Replacements in a minibinder against a cupin domain-containing protein

The target was a bacterial cupin domain-containing protein.

Target sequence: MIIKGGELPASGGRKPYPIEGRQVPIQHFVVRVTTPDNPFPPHKHEQGELWYIIEGQAIVTLDGQDHLVEAGDLIVLEPWVEHGLRAEGQVTWICMG

Starting binder sequence: GPLSLEERFEEFIERARRYARSPEDIFELALEYFGRNRNFRENVEYMKKAIIYYWRRGETEELEDQLRSMLGLN

In silico complex, binder last:
């Protein structure tokens, strides 16, 4: 099965890939575009996540500490780790888990 | 069976879009749908701020994305 990202709808900088019910080890795969207008303030939850930076730079907050990340970086978010993401320009990134 | 958290979120958004007239309406509805959910309880203060901020700006798609993220639904 191939999902062609160019054919998917995007809304509010969010492009979810339709993998619901597929026999794969993740429940969601979402491509996001973040700018200064739509940051993700620090929050925490039960579900672990992986974030991967496709293009641009971002500031990722992990348990109150800021980290500059760039294209090619993987952010590993274990359950209940407080995490946020903001950008001064534009960052394109993947959220999966 | 019972609705999944994702299905409950979709229902919450549909009702909020149809009936909510203020940030307070959205938050009261969120309490109805998620008040027993730990992800919701741990992020309540950020959710309140996001609801007020994005509602007043008319940025409802961004609000939905913020609430989805805070519930771990992405």
């Amino acid at each position: 099965m191939i999902i062609k990202g160019g054919e998917l709808p995007a809304s509010g900088g969010r492009k979810p890939y339709p993998i619901e019910g597929r026999q794969v080890p993740i429940q969601h795969f979402v491509v996001r575009v973040t700018t200064p207008d739509n940051p993700f303030p620090p929050h925490k939850h039960e579900q672990g996540e992986l974030w991967y930076i496709i293009e641009g730079q971002a500031i990722v907050t992990l348990d109150g500490q800021d980290h500059l990340v760039e294209a090619g970086d993987l952010i590993v978010l274990e359950p209940w780790v407080e995490h946020g993401l903001r950008a001064e320009g534009q960052v394109t990134w993947i959220c999966m888990g | 069976g019972p609705l999944s958290l994702e299905e409950r979120f979709e229902e919450f958004i549909e009702r909020a879009r149809r009936y909510a007239r203020s940030p307070e309406d959205i938050f009261e509805l969120a309490l109805e749908y998620f008040g027993r959910n730990r992800n919701f309880r741990e992020n309540v203060e950020y959710m309140k701020k996001a609801i007020i901020y994005y509602w007043r700006r008319g940025e409802t798609e961004e609000l939905e994305d913020q609430l989805r993220s805070m519930l771990g639904l992405n």

All structures and binding outcomes here were predicted by computation, and none came from an assay.

Candidate 1, Arg68→Tyr + Met70→Val, scored below the starting design, which remained the incumbent. Both positions lay in the binder's fourth helix, where Arg68 had rested against target Arg14 despite their shared charge, and Met70 against target Pro41 and His43. The candidate could not be placed reliably on the target, and the effects of its two replacements could not be separated.

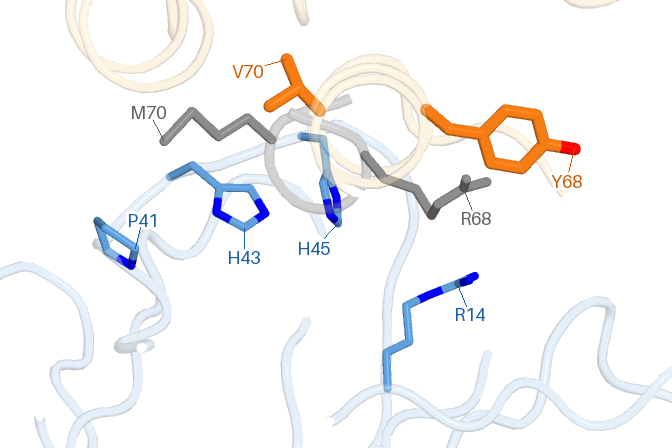
Arg68→Tyr + Met70→Val, with old side chains in gray, new ones in orange, and target Arg14, Pro41, His43 and His45 in blue. Dashes in these pictures mark polar contacts in a single prediction; some don't hold up in repeat predictions, and the text doesn't count them.

Candidate 2, Ser69→Ala, was superior by the score and became the incumbent. Like the serine, this fourth-helix alanine lay against target Phe40, but its backbone also formed hydrogen bonds to target His43 and His45. A methyl group suits both a helix and an aromatic neighbour, and losing the hydroxyl may have let the backbone settle closer to the histidines.

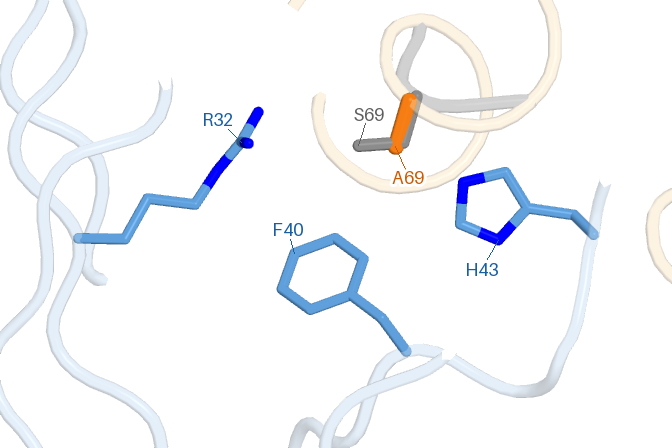
Ser69→Ala beside target Arg32, Phe40 and His43.

With Gln66→Asn, candidate 3 scored far below the incumbent. From the fourth helix, Gln66 had hydrogen-bonded to the backbone of target Pro39 and leaned on target Phe40, whereas the asparagine version yielded no dependable binding geometry. Asparagine keeps the amide but is one methylene shorter, which suggested that reach mattered here.

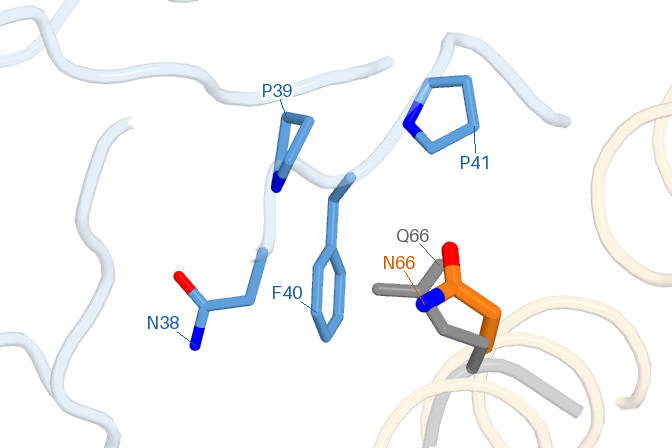
Gln66→Asn with target Asn38, Pro39, Phe40 and Pro41.

Candidate 4 combined Asp65→Arg + Asn74→Gln and was far inferior by the score. Asp65, in the fourth helix, had formed salt bridges with target Arg14 and Arg32, while Asn74, ending the binder's terminal loop, had hydrogen-bonded to target His28, Arg32 and Glu49. No trustworthy complex emerged. Placing an arginine opposite two others was plausibly repulsive, though this pair could not show how much either replacement cost.

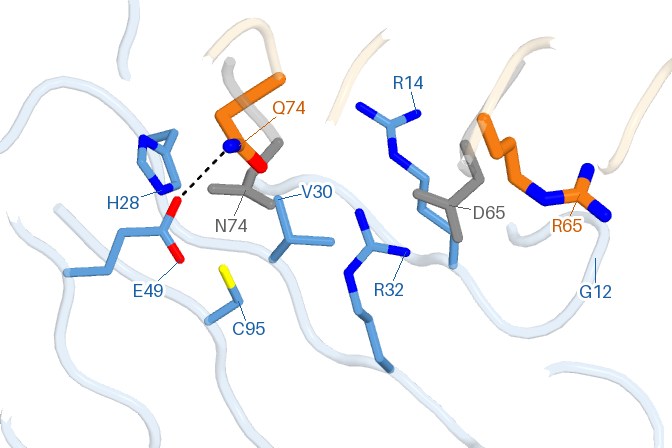
Asp65→Arg + Asn74→Gln among target residues including Arg14, His28, Arg32 and Glu49.

Tyr46→Arg put candidate 5 far below the incumbent in score. The tyrosine, in the binder's third helix, had lain against target Pro41 and His43; with arginine, the binder's placement became uncertain. A flexible, charged side chain was probably a poor partner for the nonpolar proline ring.

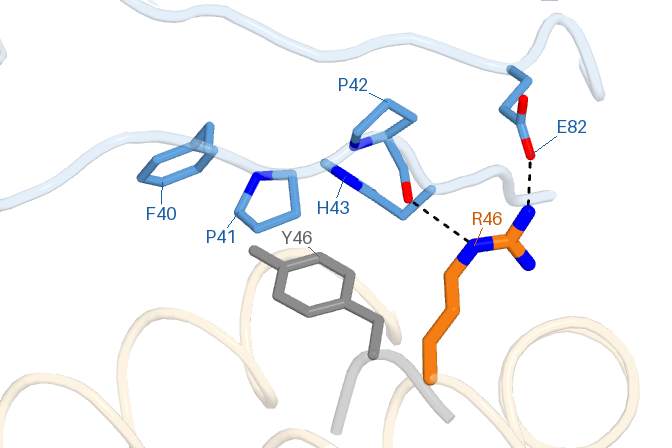
Tyr46→Arg near target Phe40, Pro41, Pro42, His43 and Glu82.

Candidate 6 carried Asn74→Gln alone and scored far below the incumbent. Besides its hydrogen bonds to target His28, Arg32 and Glu49, Asn74 had bonded through its backbone to target Arg14 and fitted against target His28 and Cys95. Glutamine gave no credible arrangement of the two proteins, perhaps because its extra methylene pushed the amide out of register. This replacement was damaging enough by itself that candidate 4 said little about Asp65→Arg.

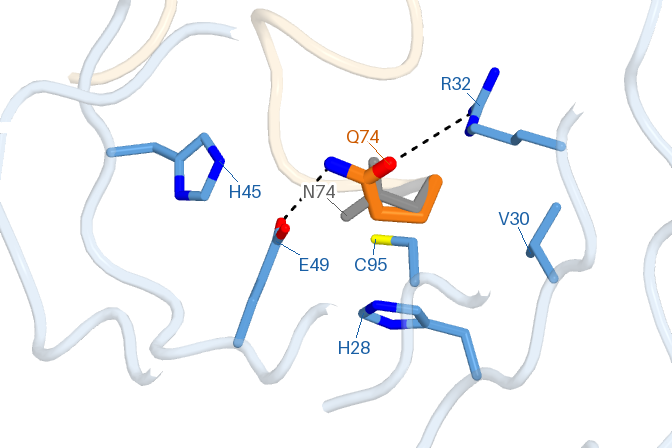
Asn74→Gln with target His28, Val30, Arg32, His45, Glu49 and Cys95.

Candidate 7, Glu61→Asp, scored above the incumbent and took its place, carrying Ser69→Ala along. In the fourth helix, Glu61 had only grazed target Ser11 and Gly12, whereas aspartate sat more firmly against Ser11. The charge was unchanged, so the benefit may have come from a shorter, less mobile side chain fitting this target loop.

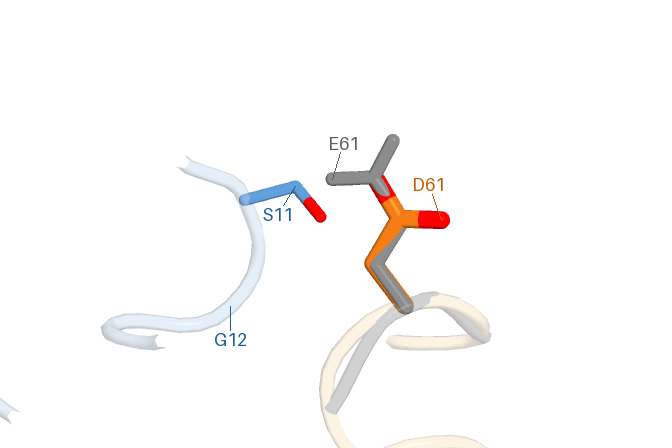
Glu61→Asp next to target Ser11 and Gly12.

By the score, Leu71→Lys made candidate 8 far inferior. Leu71, in the fourth helix, had made only glancing contact with target His45 and Gln47, yet the lysine version could not be positioned with confidence. Such light contacts did not explain the loss; the leucine may have helped support the binder's own structure.

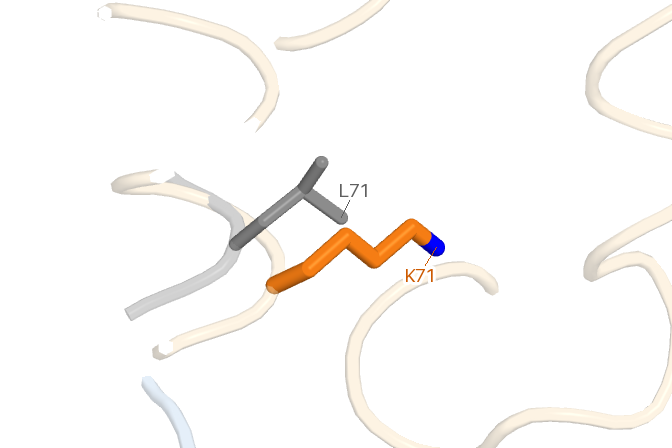
Leu71→Lys, with no target residue near enough to be drawn.

Candidate 9, Tyr53→Met, scored about level with the incumbent and was not kept. The third-helix tyrosine had just brushed target Asp37, and methionine made no lasting contact with the target. Elsewhere, binder Arg57 gained a hydrogen bond to the backbone of target Asp37, and the backbone of binder Leu71 gained one to target Gln47. These additions brought no net advantage.

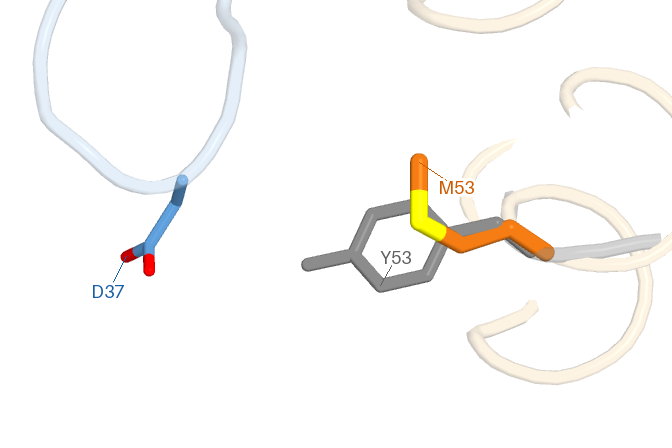
Tyr53→Met alongside target Asp37.

Candidate 10 applied Asn74→Gln to the incumbent that now contained Asp61, and scored far below it. This time the contacts could be read. Glutamine kept the backbone hydrogen bond to target Arg14 and lay against target His28, Glu49 and Cys95, but the hydrogen bonds to target His28, Arg32 and Glu49 were gone. The longer side chain apparently could occupy the site without aligning its amide with those partners.

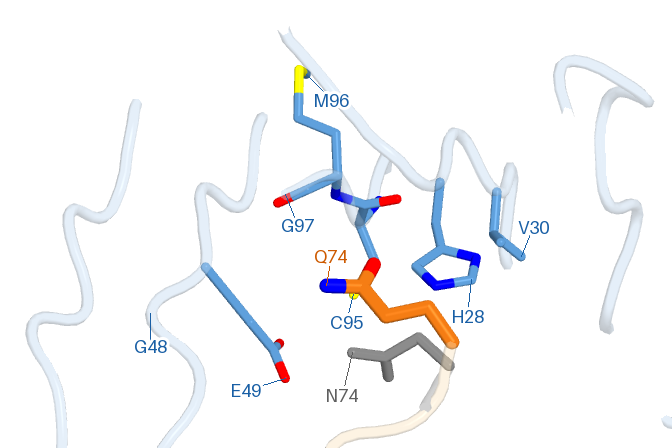
Asn74→Gln amid target residues including His28, Val30, Glu49 and Cys95.

Gln66→Val, in candidate 11, was far inferior by the score. No reliable complex was predicted once the glutamine that had engaged target Pro39 and Phe40 was removed. Valine's short, branched side chain cannot donate a hydrogen bond and is less at home in a helix. Together with the asparagine result, this suggested a need for both the amide and its reach.

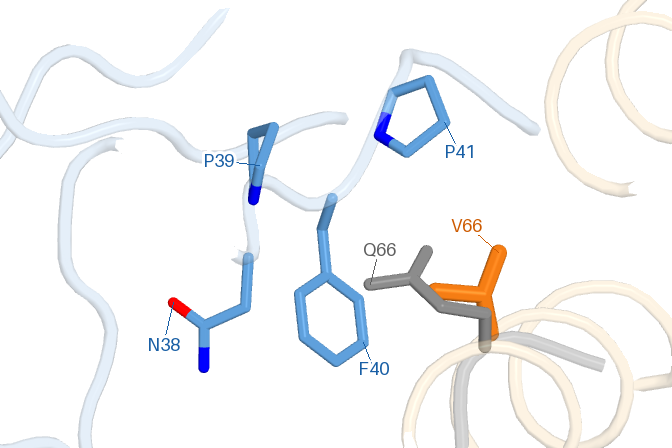
Gln66→Val facing target Asn38, Pro39, Phe40 and Pro41.

Candidate 12, Arg38→Tyr, scored far below the incumbent. Arg38, in the third helix, had rested on target Trp80; tyrosine met target Lys44 instead, and the binder shifted. Binder Asn39 lost its contact with target His45 and its hydrogen bonds to target Gln47 and the Glu46 backbone, moving to target His43 and the Lys44 backbone, while binder Asn43 reached target Pro41. Arginine pairs well with a tryptophan ring, and that pairing may have held the helix in register.

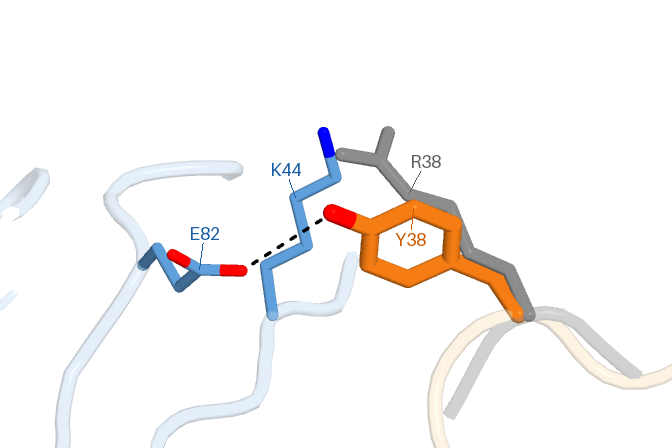
Arg38→Tyr near target Lys44 and Glu82, with the old binder superimposed on the new pose.

Candidate 13, Tyr46→Val + Glu59→Lys, scored far above the incumbent, and both replacements were carried forward. Valine preserved the contact with target Pro41 using a compact nonpolar side chain. Glu59, in a binder loop, had made no steady contact, while lysine lightly touched target Asp37, where a positive charge should be more welcome. Binder Tyr54 also came against target Asn38, binder Glu62 moved from that residue to target Gly12, and binder Asp65 added close contact with target Arg32. The gain could have reflected either replacement or both, possibly through this wider settling.

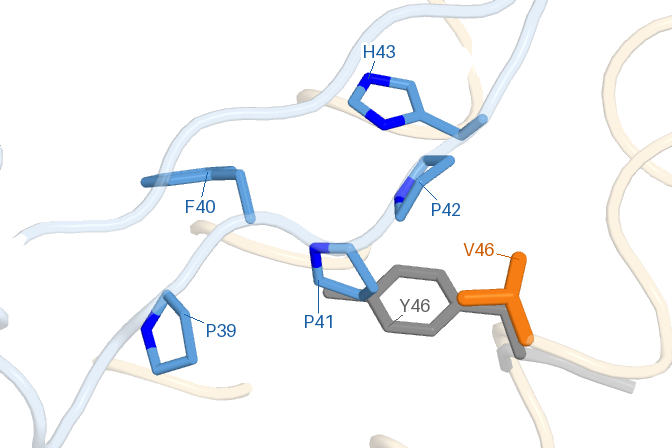
Tyr46→Val with target Pro39, Phe40, Pro41, Pro42 and His43.

Gln66→Ile + Arg68→Asp left candidate 14 far inferior to the new incumbent by the score. Isoleucine still touched target Phe40 but lacked the hydrogen bond to the target Pro39 backbone, which bonded to binder Tyr54 instead. Asp68 turned a like-charge pairing with target Arg14 into a salt bridge. However, binder Asp61 lost its packing against target Ser11, as did binder Asp65 against target Arg32 and Phe40. Earlier results made the loss of Gln66 a plausible cause, although neither replacement was isolated.

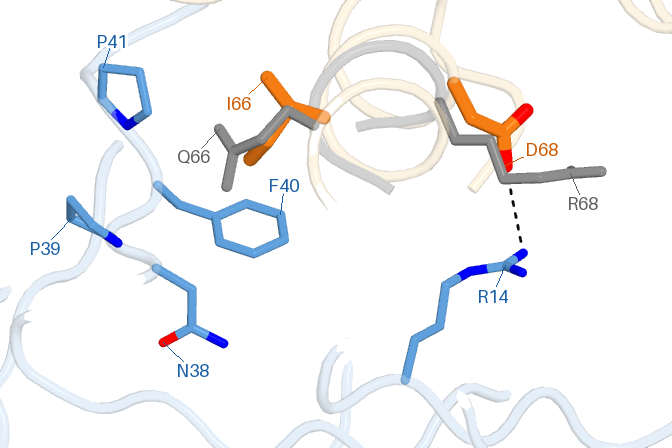
Gln66→Ile + Arg68→Asp beside target Arg14, Asn38, Pro39, Phe40 and Pro41.

Candidate 15, Leu71→Val, scored far below the incumbent. The leucine's faint contacts with target His45 and Gln47 disappeared, binder Asp65 no longer packed against target Arg32 and Phe40, and binder Ala69 also came away from that phenylalanine. As with lysine, the effect seemed indirect, with leucine perhaps keeping the fourth helix properly seated.

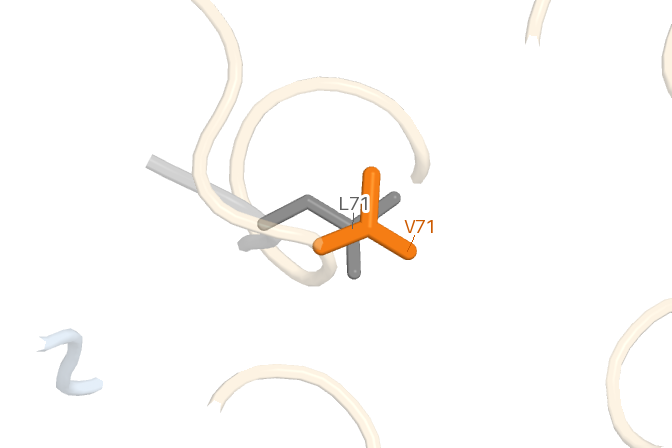
Leu71→Val, with no target residue within drawing distance.

Candidate 16, Asp65→Gln + Leu73→Gln, was far inferior by the score. Gln65 touched target Gly12 and Arg14 and hydrogen-bonded to the latter, but a neutral amide could not keep the salt bridges to target Arg14 and Arg32. In the terminal loop, Gln73 lost the leucine's marginal contact with target His28. Binder Asp61 also left target Ser11, and binder Asn74 lost its hydrogen bond to target Arg32. Removing the charge was a likely contributor, but its share remained unresolved.

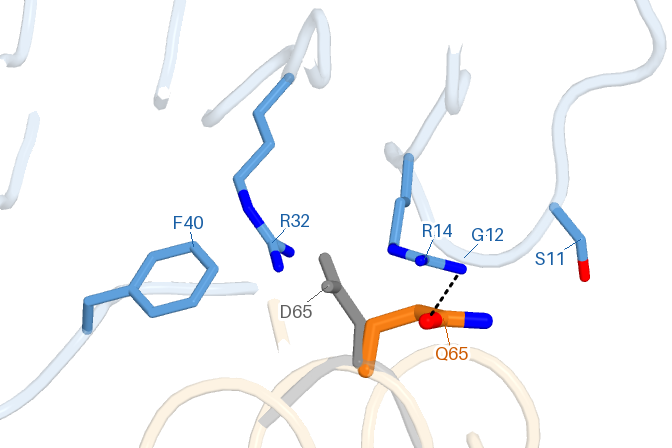
Asp65→Gln with target Ser11, Gly12, Arg14, Arg32 and Phe40.

With Arg68→Lys, candidate 17 scored below the incumbent. Lysine kept a positive charge near target Arg14 without lying against it as arginine had. Packing was also lost between binder Tyr54 and target Asn38, and between binder Asp65 and target Arg32. The flat guanidinium groups of two arginines can stack despite their charge, which may explain why lysine was an inadequate substitute.

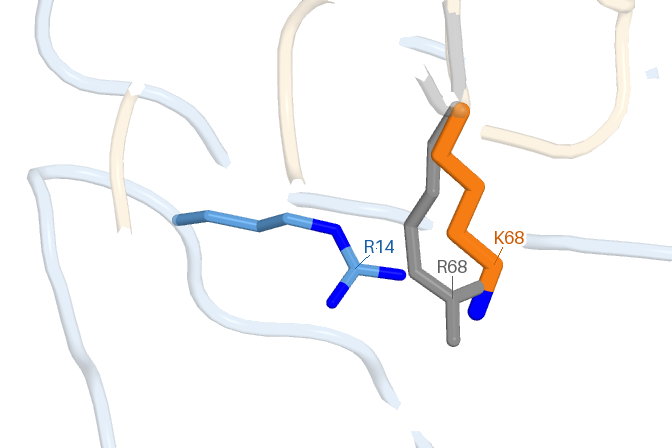
Arg68→Lys opposite target Arg14.

The best design overall was candidate 13, carrying Tyr46→Val + Glu59→Lys + Glu61→Asp + Ser69→Ala. It scored far above the starting design, and its interface was predicted with confidence.

Final binder sequence: GPLSLEERFEEFIERARRYARSPEDIFELALEYFGRNRNFRENVEVMKKAIIYYWRRGKTDELEDQLRAMLGLN

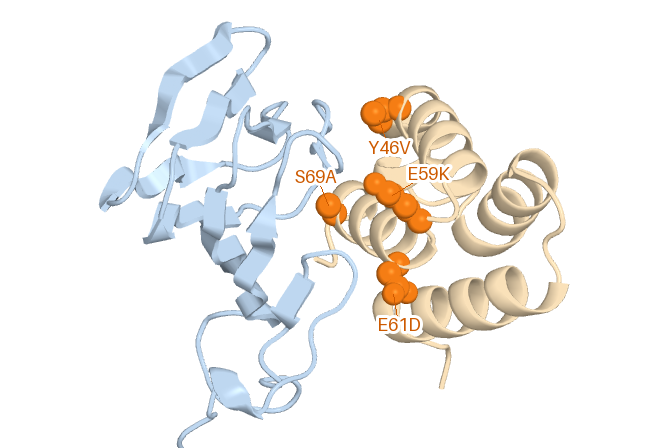
The whole final complex, with the target in pale blue, the binder in pale orange, and side chains that differ from the start as orange spheres.

The predictions favored a binder whose fourth helix and tail matched the target's polar groups closely. That meant an asparagine at position 74 for target His28, Arg32 and Glu49, a glutamine at 66 to reach the target Pro39 backbone, and probably an acidic residue at 65 for target Arg14 and Arg32, though that position was never changed alone. Around these, they preferred a small alanine at 69 against target Phe40, a short aspartate at 61 beside target Ser11, arginine at 68 against target Arg14, and leucine at 71 despite its scant contact.

On the third helix, the predictions favored arginine at 38 against target Trp80 and an uncharged residue at 46 against target Pro41, with valine there and lysine at loop position 59 supported only as a pair. Binder Asn39, Glu42 and Asn43 held the target's His43 to Gln47 loop but were never replaced, and binder Met70, against target Pro41 and His43, was never tested alone. The predictions disfavored changing the length of the amide side chains at 66 and 74, putting arginine at 46 or tyrosine at 38, and exchanging Leu71 for a charged or smaller branched residue.